Target: DUF4258 domain-containing protein from Rhodospirillales (possibly one domain of it)

Target sequence: MAEDGEKEKPEIGKENPDAEIIPFKRPIHWSRLRADEAQTVIRERVRKNRFFLSDHAFERLDERDLTTVDVLAILRTGDVQGAPVENEHKDWEVVVVKRMPGGREAGAATIIFQDDDTILVKTVMWMDPK

Starting nanobody, numbered sequentially along the chain: QVQLQESGGGLVQAGDSLRLSCAASGRALYADIIGWFRQAPGKEREFVAGINRRKGTTHYADFVKGRFTISRDNVKNTVYLQMNSLKPEDTAVYYCAAQLFFVKGYTEEDFVYWGQGTQVTVSS

Predicted starting complex, target first:
Amino acid sequence: MAEDGEKEKPEIGKENPDAEIIPFKRPIHWSRLRADEAQTVIRERVRKNRFFLSDHAFERLDERDLTTVDVLAILRTGDVQGAPVENEHKDWEVVVVKRMPGGREAGAATIIFQDDDTILVKTVMWMDPK
Amino acid sequence: QVQLQESGGGLVQAGDSLRLSCAASGRALYADIIGWFRQAPGKEREFVAGINRRKGTTHYADFVKGRFTISRDNVKNTVYLQMNSLKPEDTAVYYCAAQLFFVKGYTEEDFVYWGQGTQVTVSS
Repeated sequence: MAEDGEKEKPEIGKENPDAEIIPFKRPIHWSRLRADEAQTVIRERVRKNRFFLSDHAFERLDERDLTTVDVLAILRTGDVQGAPVENEHKDWEVVVVKRMPGGREAGAATIIFQDDDTILVKTVMWMDPK
Repeated sequence: QVQLQESGGGLVQAGDSLRLSCAASGRALYADIIGWFRQAPGKEREFVAGINRRKGTTHYADFVKGRFTISRDNVKNTVYLQMNSLKPEDTAVYYCAAQLFFVKGYTEEDFVYWGQGTQVTVSS
């Protein structure tokens, strides 16, 4: 059987002369996403200022005596709690949790979008039972 | 996907007024800041004006204070830049840009979404 002849440019077309190609690569789709991977994605997107808050999240900040600085702290240094959950739009939902000054844990319910490199904070909460 | 769409550019005479519009859609609807930058030929892109979506507060570059006014229409999801007393030095491509979460600055690196730009040319 002859080799498949499939010229899989393995070693990186770094020598490839078609330098003008700026391919729109395949759609990003995680069929699975681990908590550590989600945490990495969130921290990277936050570092690049590619995140935003819903109107509901802003209302919750006022109600909980949390600030936008607290949201940044949660996203930049908190940990993804539990397994990420894929929603009906094929995006990933997580809660990022951080122990705040004063000892309480705060959380941010967050969507990781797959169709671009942004994230949305849906809401914020204190993690202790009411 | 287009998140910001500018319009209203054109050719005008010195002393004239012009209003630029920036229609926001998609995720740009939730940006903390929508603002304007401009780039003249051979120069770096520079901040012109910005408005906070929720608070309505405004910030202007020193060179445009008193001549330009930024405003918004939350029903139409559109931000306007009213430019009065235009000078030939205002000739540039004007870009609408969005900062999703306001941290502290109005530099180019703070803005994530950018429109395609609209040309403003002011002849003497």

All structures and effects described here come from computational prediction and may not match real binding.

## Trial 1: Arg54→Asn

Arg54, in the nanobody's CDR2, rests against target Phe58. The Arg54→Asn variant's engagement with the target likely fades sharply, and no reliable pose emerges. Asparagine is shorter and uncharged, so it probably cannot replace arginine's long side chain against the aromatic ring. The starting design remains the parent sequence, the best so far, on which the next trial builds.

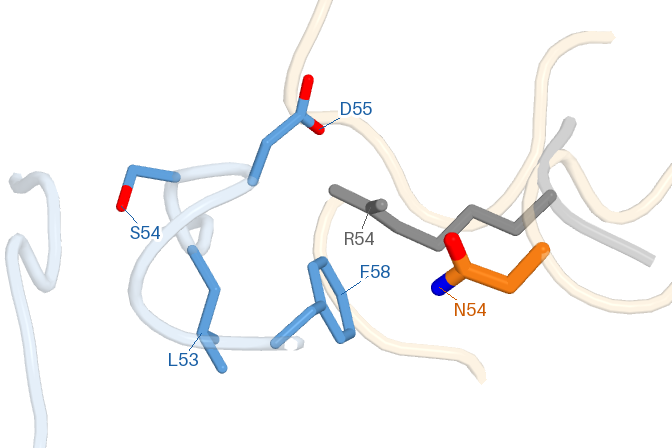
Arg54→Asn near target Asp55 and Phe58, with the old side chain gray, the new one orange and target residues blue. The close-ups each come from a single predicted structure, whose polar contacts are dashed; some don't hold up in repeat predictions, and the text doesn't count them.

## Trial 2: Arg27→Ile and Val112→Ile

Arg27 in CDR1 lies against target Phe52, Phe113 and Asp116 and forms salt bridges with Asp115 and Asp116. Val112 in CDR3 contacts target Arg50. The sequence containing both substitutions is predicted to bind much more loosely and is set aside. Its placement is uncertain. Losing a positive charge beside two aspartates is a plausible cause, though the extra bulk at position 112 may contribute.

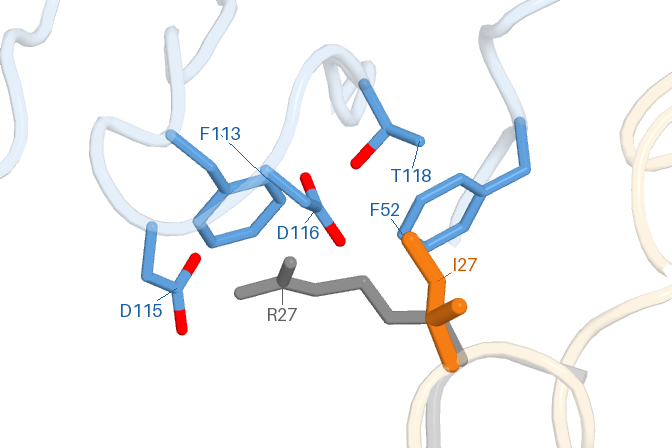
Arg27→Ile, overlaid on the parent pose, near target Phe113, Asp115 and Asp116.

## Trial 3: Phe101→Leu

Phe101 in CDR3 sits in a largely hydrophobic patch formed by target Phe51, Leu53, Thr68 and Leu72. With Phe101→Leu applied, binding is presumably reduced, so the parent sequence stays. The variant has no dependable pose. In this arrangement of the loop, leucine may fill the patch less completely than an aromatic ring does.

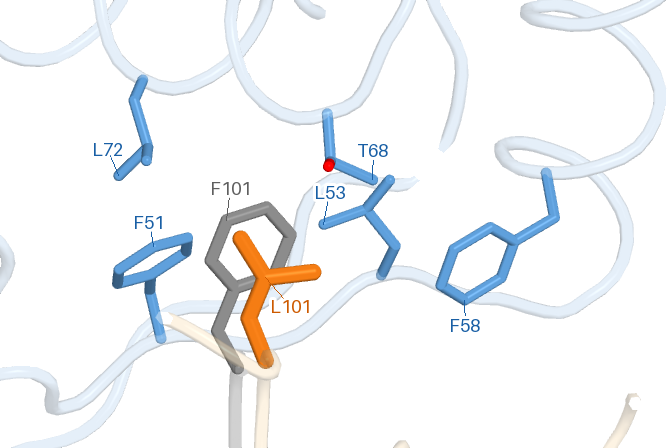
Phe101→Leu among target Phe51, Leu53, Phe58, Thr68 and Leu72.

## Trial 4: Tyr30→Ile and Leu100→Phe

Tyr30 in CDR1 touches target Phe52, while Leu100 in CDR3 lies along target Arg50, Phe51 and Phe52. This variant's engagement likely weakens greatly, and it is dropped. The prediction cannot place it with confidence. Both new residues are hydrophobic, so shape may be the difficulty: one site loses a ring and the other must accommodate one. Their effects cannot be separated.

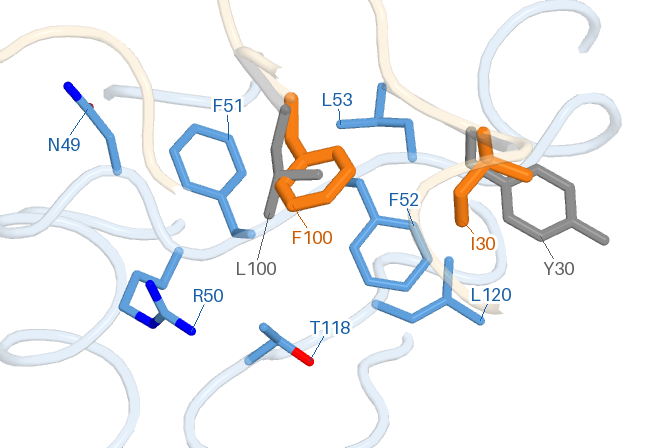
Tyr30→Ile and Leu100→Phe, overlaid on the parent pose, near target Arg50, Phe51 and Phe52.

## Trial 5: Tyr30→Ala and Arg53→Pro

Tyr30 contacts target Phe52, and Arg53 in CDR2 forms a salt bridge with target Asp55. The sequence containing this pair is expected to bind far more loosely and is not kept. No trustworthy pose results. Alanine removes an aromatic surface, while proline removes a charge and constrains the backbone, and either could account for the loss.

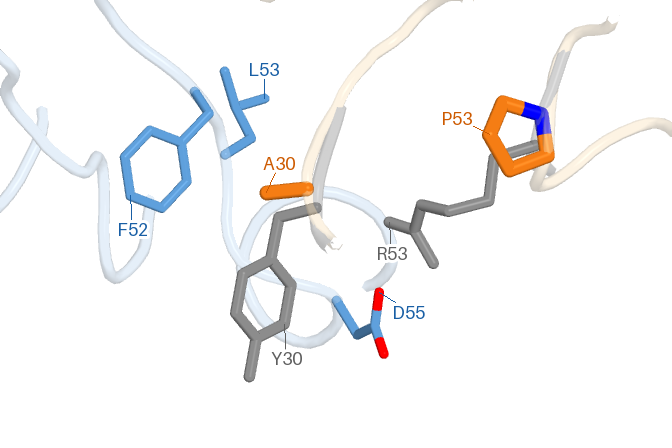
Tyr30→Ala and Arg53→Pro, overlaid on the parent pose, near target Phe52, Leu53 and Asp55.

## Trial 6: Tyr30→Arg and Asp32→Val

Both positions are in CDR1, where Tyr30 meets target Phe52 and Asp32 only grazes target Phe58. With these substitutions applied, binding is presumably reduced, and the parent sequence is unchanged. The binding geometry is unresolved. Flexible, charged arginine may be a poor replacement for a ring beside Phe52, but Tyr30 has only been changed alongside another residue, so its own role is uncertain.

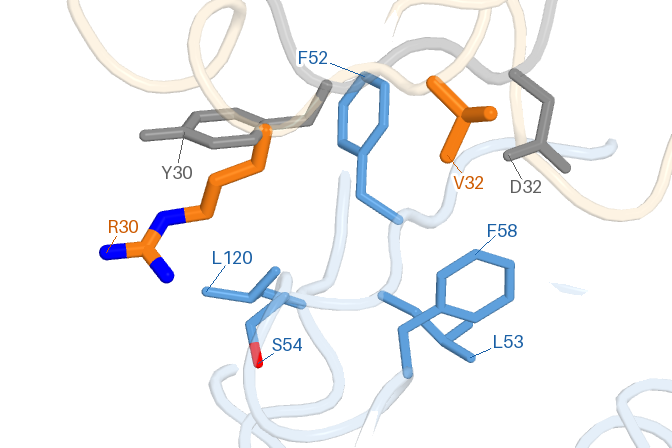
Tyr30→Arg and Asp32→Val near target Phe52, Phe58 and Leu120.

## Trial 7: Arg27→Asn and Tyr113→Gly

Arg27 pairs with target Asp115 and Asp116. The nanobody's Tyr113, in CDR3, lightly brushes target Arg50, Asp116 and Thr118. The variant's engagement likely falls steeply, and it is discarded. No convincing pose is found. As in trial 2, the charge facing the aspartates is gone, although glycine could also make CDR3 too flexible.

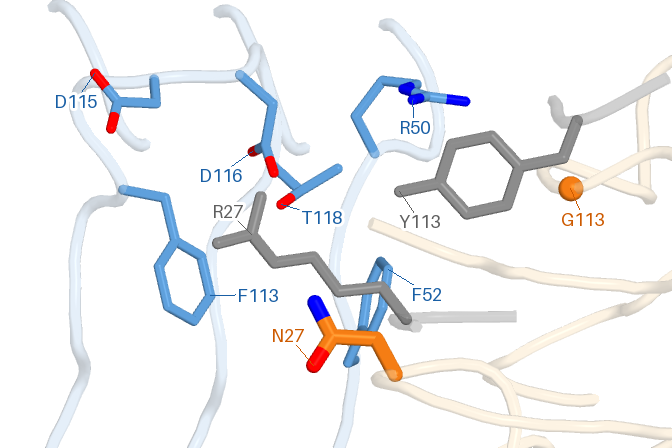
Arg27→Asn and Tyr113→Gly near target Arg50, Asp115, Asp116 and Thr118.

## Trial 8: Leu100→Asn and Phe101→Leu

Leu100 lies along target Arg50, Phe51 and Phe52, and Phe101 occupies the patch of target Phe51, Leu53, Thr68 and Leu72. The sequence containing both substitutions is predicted to bind more tightly and becomes the parent sequence.

The pose shifts. Asn100 hydrogen-bonds to the backbone of target Phe51 and rests against Phe52, while Leu101 now meets target Phe58. The nanobody's Phe102 picks up target Phe51 and Leu53, taking over the hydrophobic patch. Tyr30 gains target Leu120, and Arg27 leaves target Phe52.

Phe101→Leu alone is unfavorable in trial 3, so the pairing seems to matter. The new hydrogen bond may hold CDR3 where a different phenylalanine can fill the patch. Leu100→Asn is not tested alone.

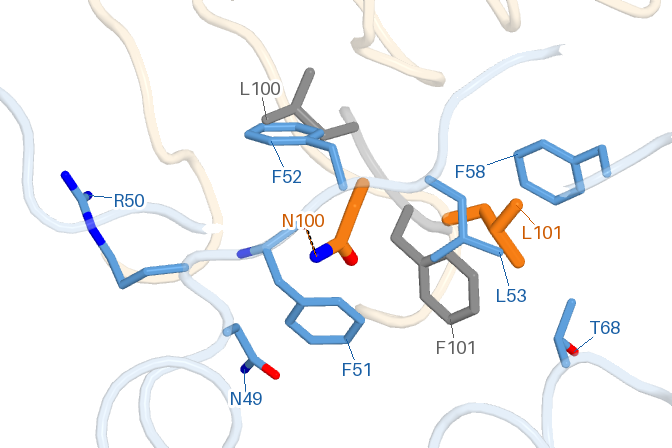
Leu100→Asn and Phe101→Leu near target Phe51, Phe52, Leu53 and Phe58.

## Trial 9: Phe102→Tyr

In the parent sequence, Phe102 of CDR3 nestles against target Phe51, Leu53, Thr68 and Leu72. With Phe102→Tyr applied, binding is presumably reduced, so phenylalanine stays.

The pose moves, leaving Tyr102 only a glancing contact with target Thr68. Arg27 regains target Phe52 and hydrogen-bonds to Thr118, and Asn100 hydrogen-bonds to target Asn49. However, Arg54 loses a salt bridge to target Asp55, Val103 loses contact with target Asn49, and Tyr113 loses a hydrogen bond to target Asp116. The added hydroxyl is probably hard to bury in so nonpolar a patch.

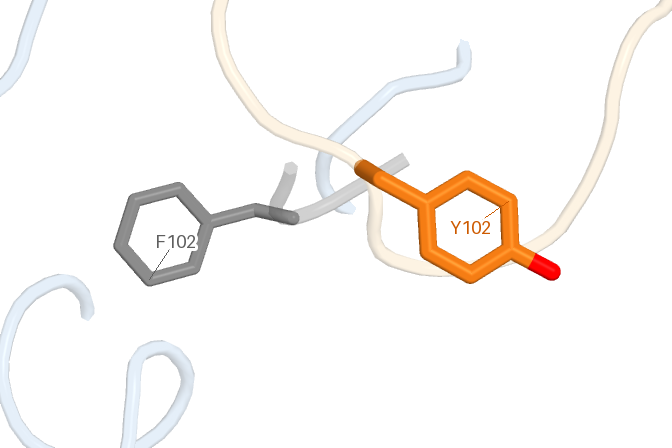
Phe102→Tyr, with the parent nanobody overlaid on the variant's pose and no target residue close enough to draw.

## Trial 10: Gln99→Arg

Gln99 in CDR3 makes only marginal contact with target Phe52. The Gln99→Arg variant's engagement likely intensifies, and it becomes the parent sequence, retaining Asn100 and Leu101. Arg99 touches Phe52 just as lightly, so the contacts do not explain the gain. An effect on loop shape or overall charge is possible.

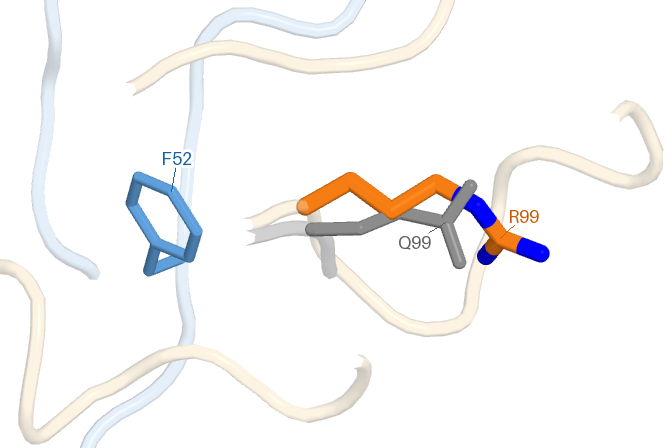
Gln99→Arg beside target Phe52.

## Trial 11: Arg99→Tyr and Tyr113→Asn

Arg99 skims target Phe52. In this pose, Tyr113 lies against that same residue and hydrogen-bonds to target Asp116 and Thr118. The sequence containing these substitutions is expected to bind much more loosely and is not adopted. It has no well-defined pose. Asparagine can form hydrogen bonds but probably lacks the reach and ring surface of Tyr113. Giving up Arg99 may add to the cost.

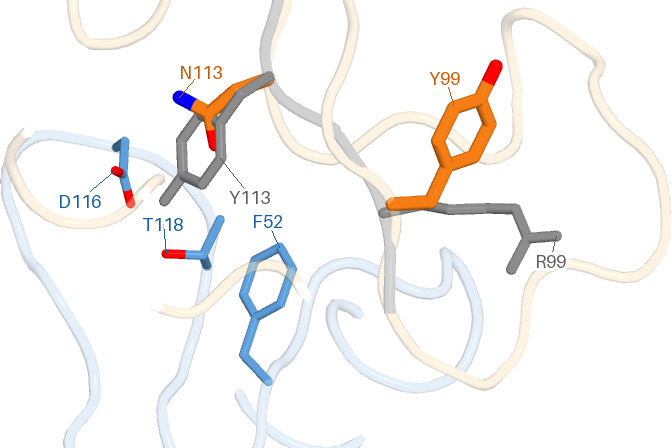
Arg99→Tyr and Tyr113→Asn, overlaid on the parent pose, near target Phe52, Asp116 and Thr118.

## Trial 12: Ile33→Ala

Ile33 in CDR1 has no consistent contact with the target. With Ile33→Ala applied, binding is presumably reduced, and isoleucine is retained. Ala33 makes no lasting contact either, and Leu101 gains one with target Thr68, which does not explain the decline. Ile33 may support the binding loops from within the nanobody.

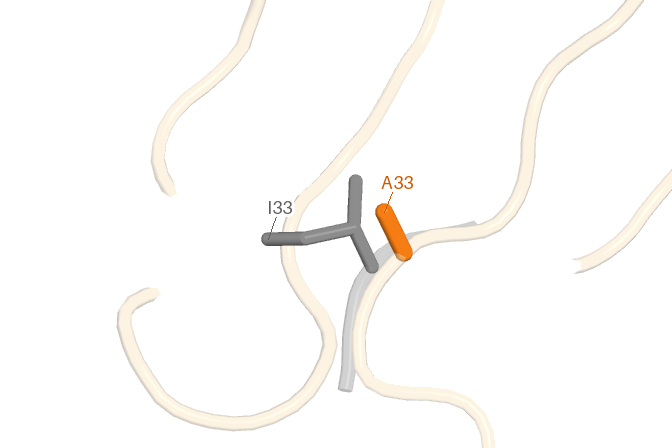
Ile33→Ala, with no target residue close enough to draw.

## Trial 13: Asn100→Thr and Leu101→Phe

Asn100 hydrogen-bonds to the target's Phe51 backbone and contacts Phe51 and Phe52, while Leu101 leans on target Phe58. This variant's engagement likely fades, so the parent sequence stands. Thr100 touches target Asn49 and Phe51 without the hydrogen bond, and Phe101 touches target Phe58 and Thr68. The added contact may not compensate for the missing bond, though either substitution could be responsible.

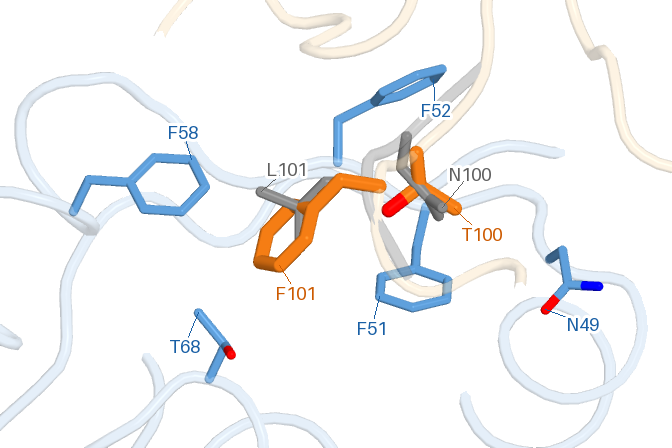
Asn100→Thr and Leu101→Phe near target Asn49, Phe51, Phe58 and Thr68.

## Trial 14: Ala31→Ile

Ala31 in CDR1 sits against target Phe52. The sequence containing Ala31→Ile is predicted to bind far more loosely and is set aside. Despite its larger size, Ile31 keeps no stable contact with the target. The space beside Phe52 may admit a methyl group but not a branched side chain.

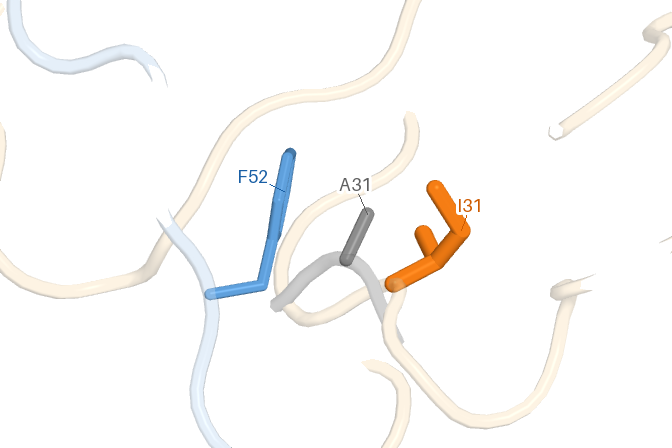
Ala31→Ile beside target Phe52.

## Trial 15: Asn100→Ser

Asn100 contacts target Phe51 and Phe52 and hydrogen-bonds to the Phe51 backbone. With Asn100→Ser applied, binding is presumably reduced, so asparagine stays. Ser100 keeps only the Phe52 contact. Serine, like threonine in trial 13, misses the hydrogen bond, suggesting that polarity is not enough and that the length and geometry of asparagine's amide matter.

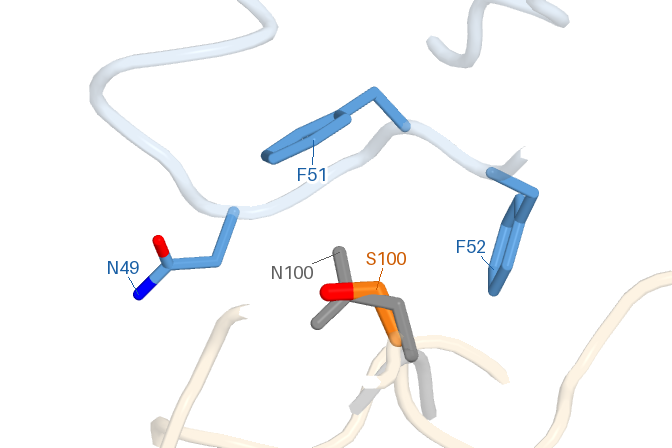
Asn100→Ser near target Asn49, Phe51 and Phe52.

## Trial 16: Tyr30→His and Phe111→Arg

Tyr30 spans target Phe52, Ser54 and Leu120, while Phe111 in CDR3 just brushes target Arg50. The variant's engagement likely drops sharply, and it is not kept. It cannot be positioned reliably. The smaller, more polar histidine may cover less of the target, while Arg111 could be repelled by Arg50 or unsettle CDR3.

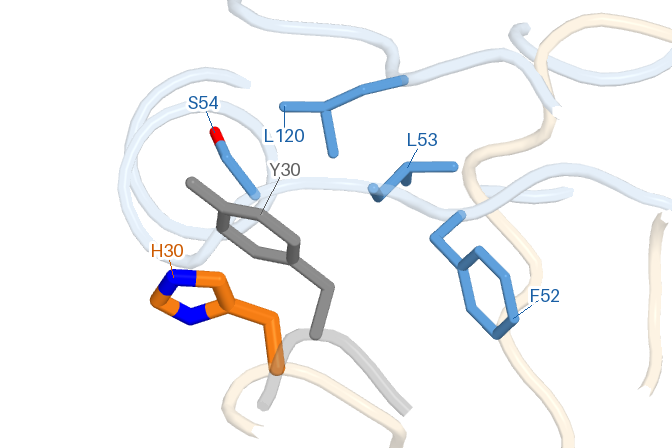
Tyr30→His, overlaid on the parent pose, near target Phe52, Ser54 and Leu120.

## The resulting design

The best design overall is the trial 10 variant, carrying Gln99→Arg, Leu100→Asn and Phe101→Leu. It is predicted to bind far better than the starting nanobody, with moderate confidence in the modelled interface.

Final sequence: QVQLQESGGGLVQAGDSLRLSCAASGRALYADIIGWFRQAPGKEREFVAGINRRKGTTHYADFVKGRFTISRDNVKNTVYLQMNSLKPEDTAVYYCAARNLFVKGYTEEDFVYWGQGTQVTVSS

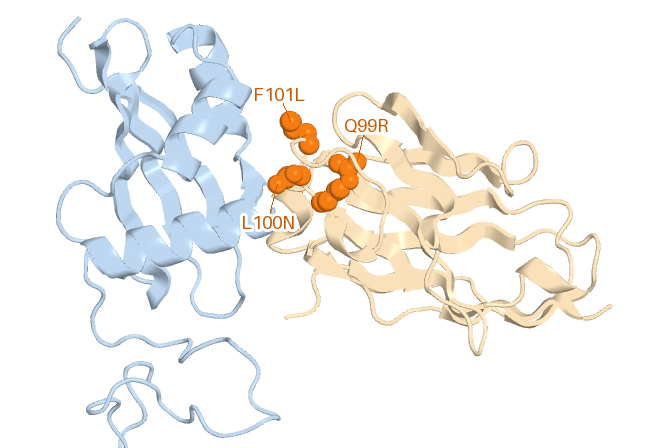
The final complex, with the target pale blue, the nanobody pale orange and the side chains that differ from the start as orange spheres.

## What the target wants from a binder

The predictions favor a phenylalanine, here Phe102, in the patch of target Phe51, Leu53, Thr68 and Leu72. They also favor Asn100 bonded to the target's Phe51 backbone, with Leu101 against target Phe58. Arg99 is preferred to glutamine for reasons the contacts leave unclear.

Target Phe52 is surrounded by the nanobody's Tyr30, Ala31, Asn100, Val112 and Tyr113. Position 31 appears to need a small side chain, while tyrosine seems to suit positions 30 and 113, the latter hydrogen-bonding to target Asp116 and Thr118. Long, positive side chains match the acidic sites: Arg27 at target Asp115 and Asp116, and Arg54 at target Asp55 and Phe58. The evidence for Arg27, Tyr30 and Tyr113 is less direct, since none is changed alone.

The predictions disfavor a hydroxyl on the ring at position 102, serine in place of Asn100, bulk at position 31, removal of the interface arginines, and trimming Ile33, even though it has no steady contact with the target.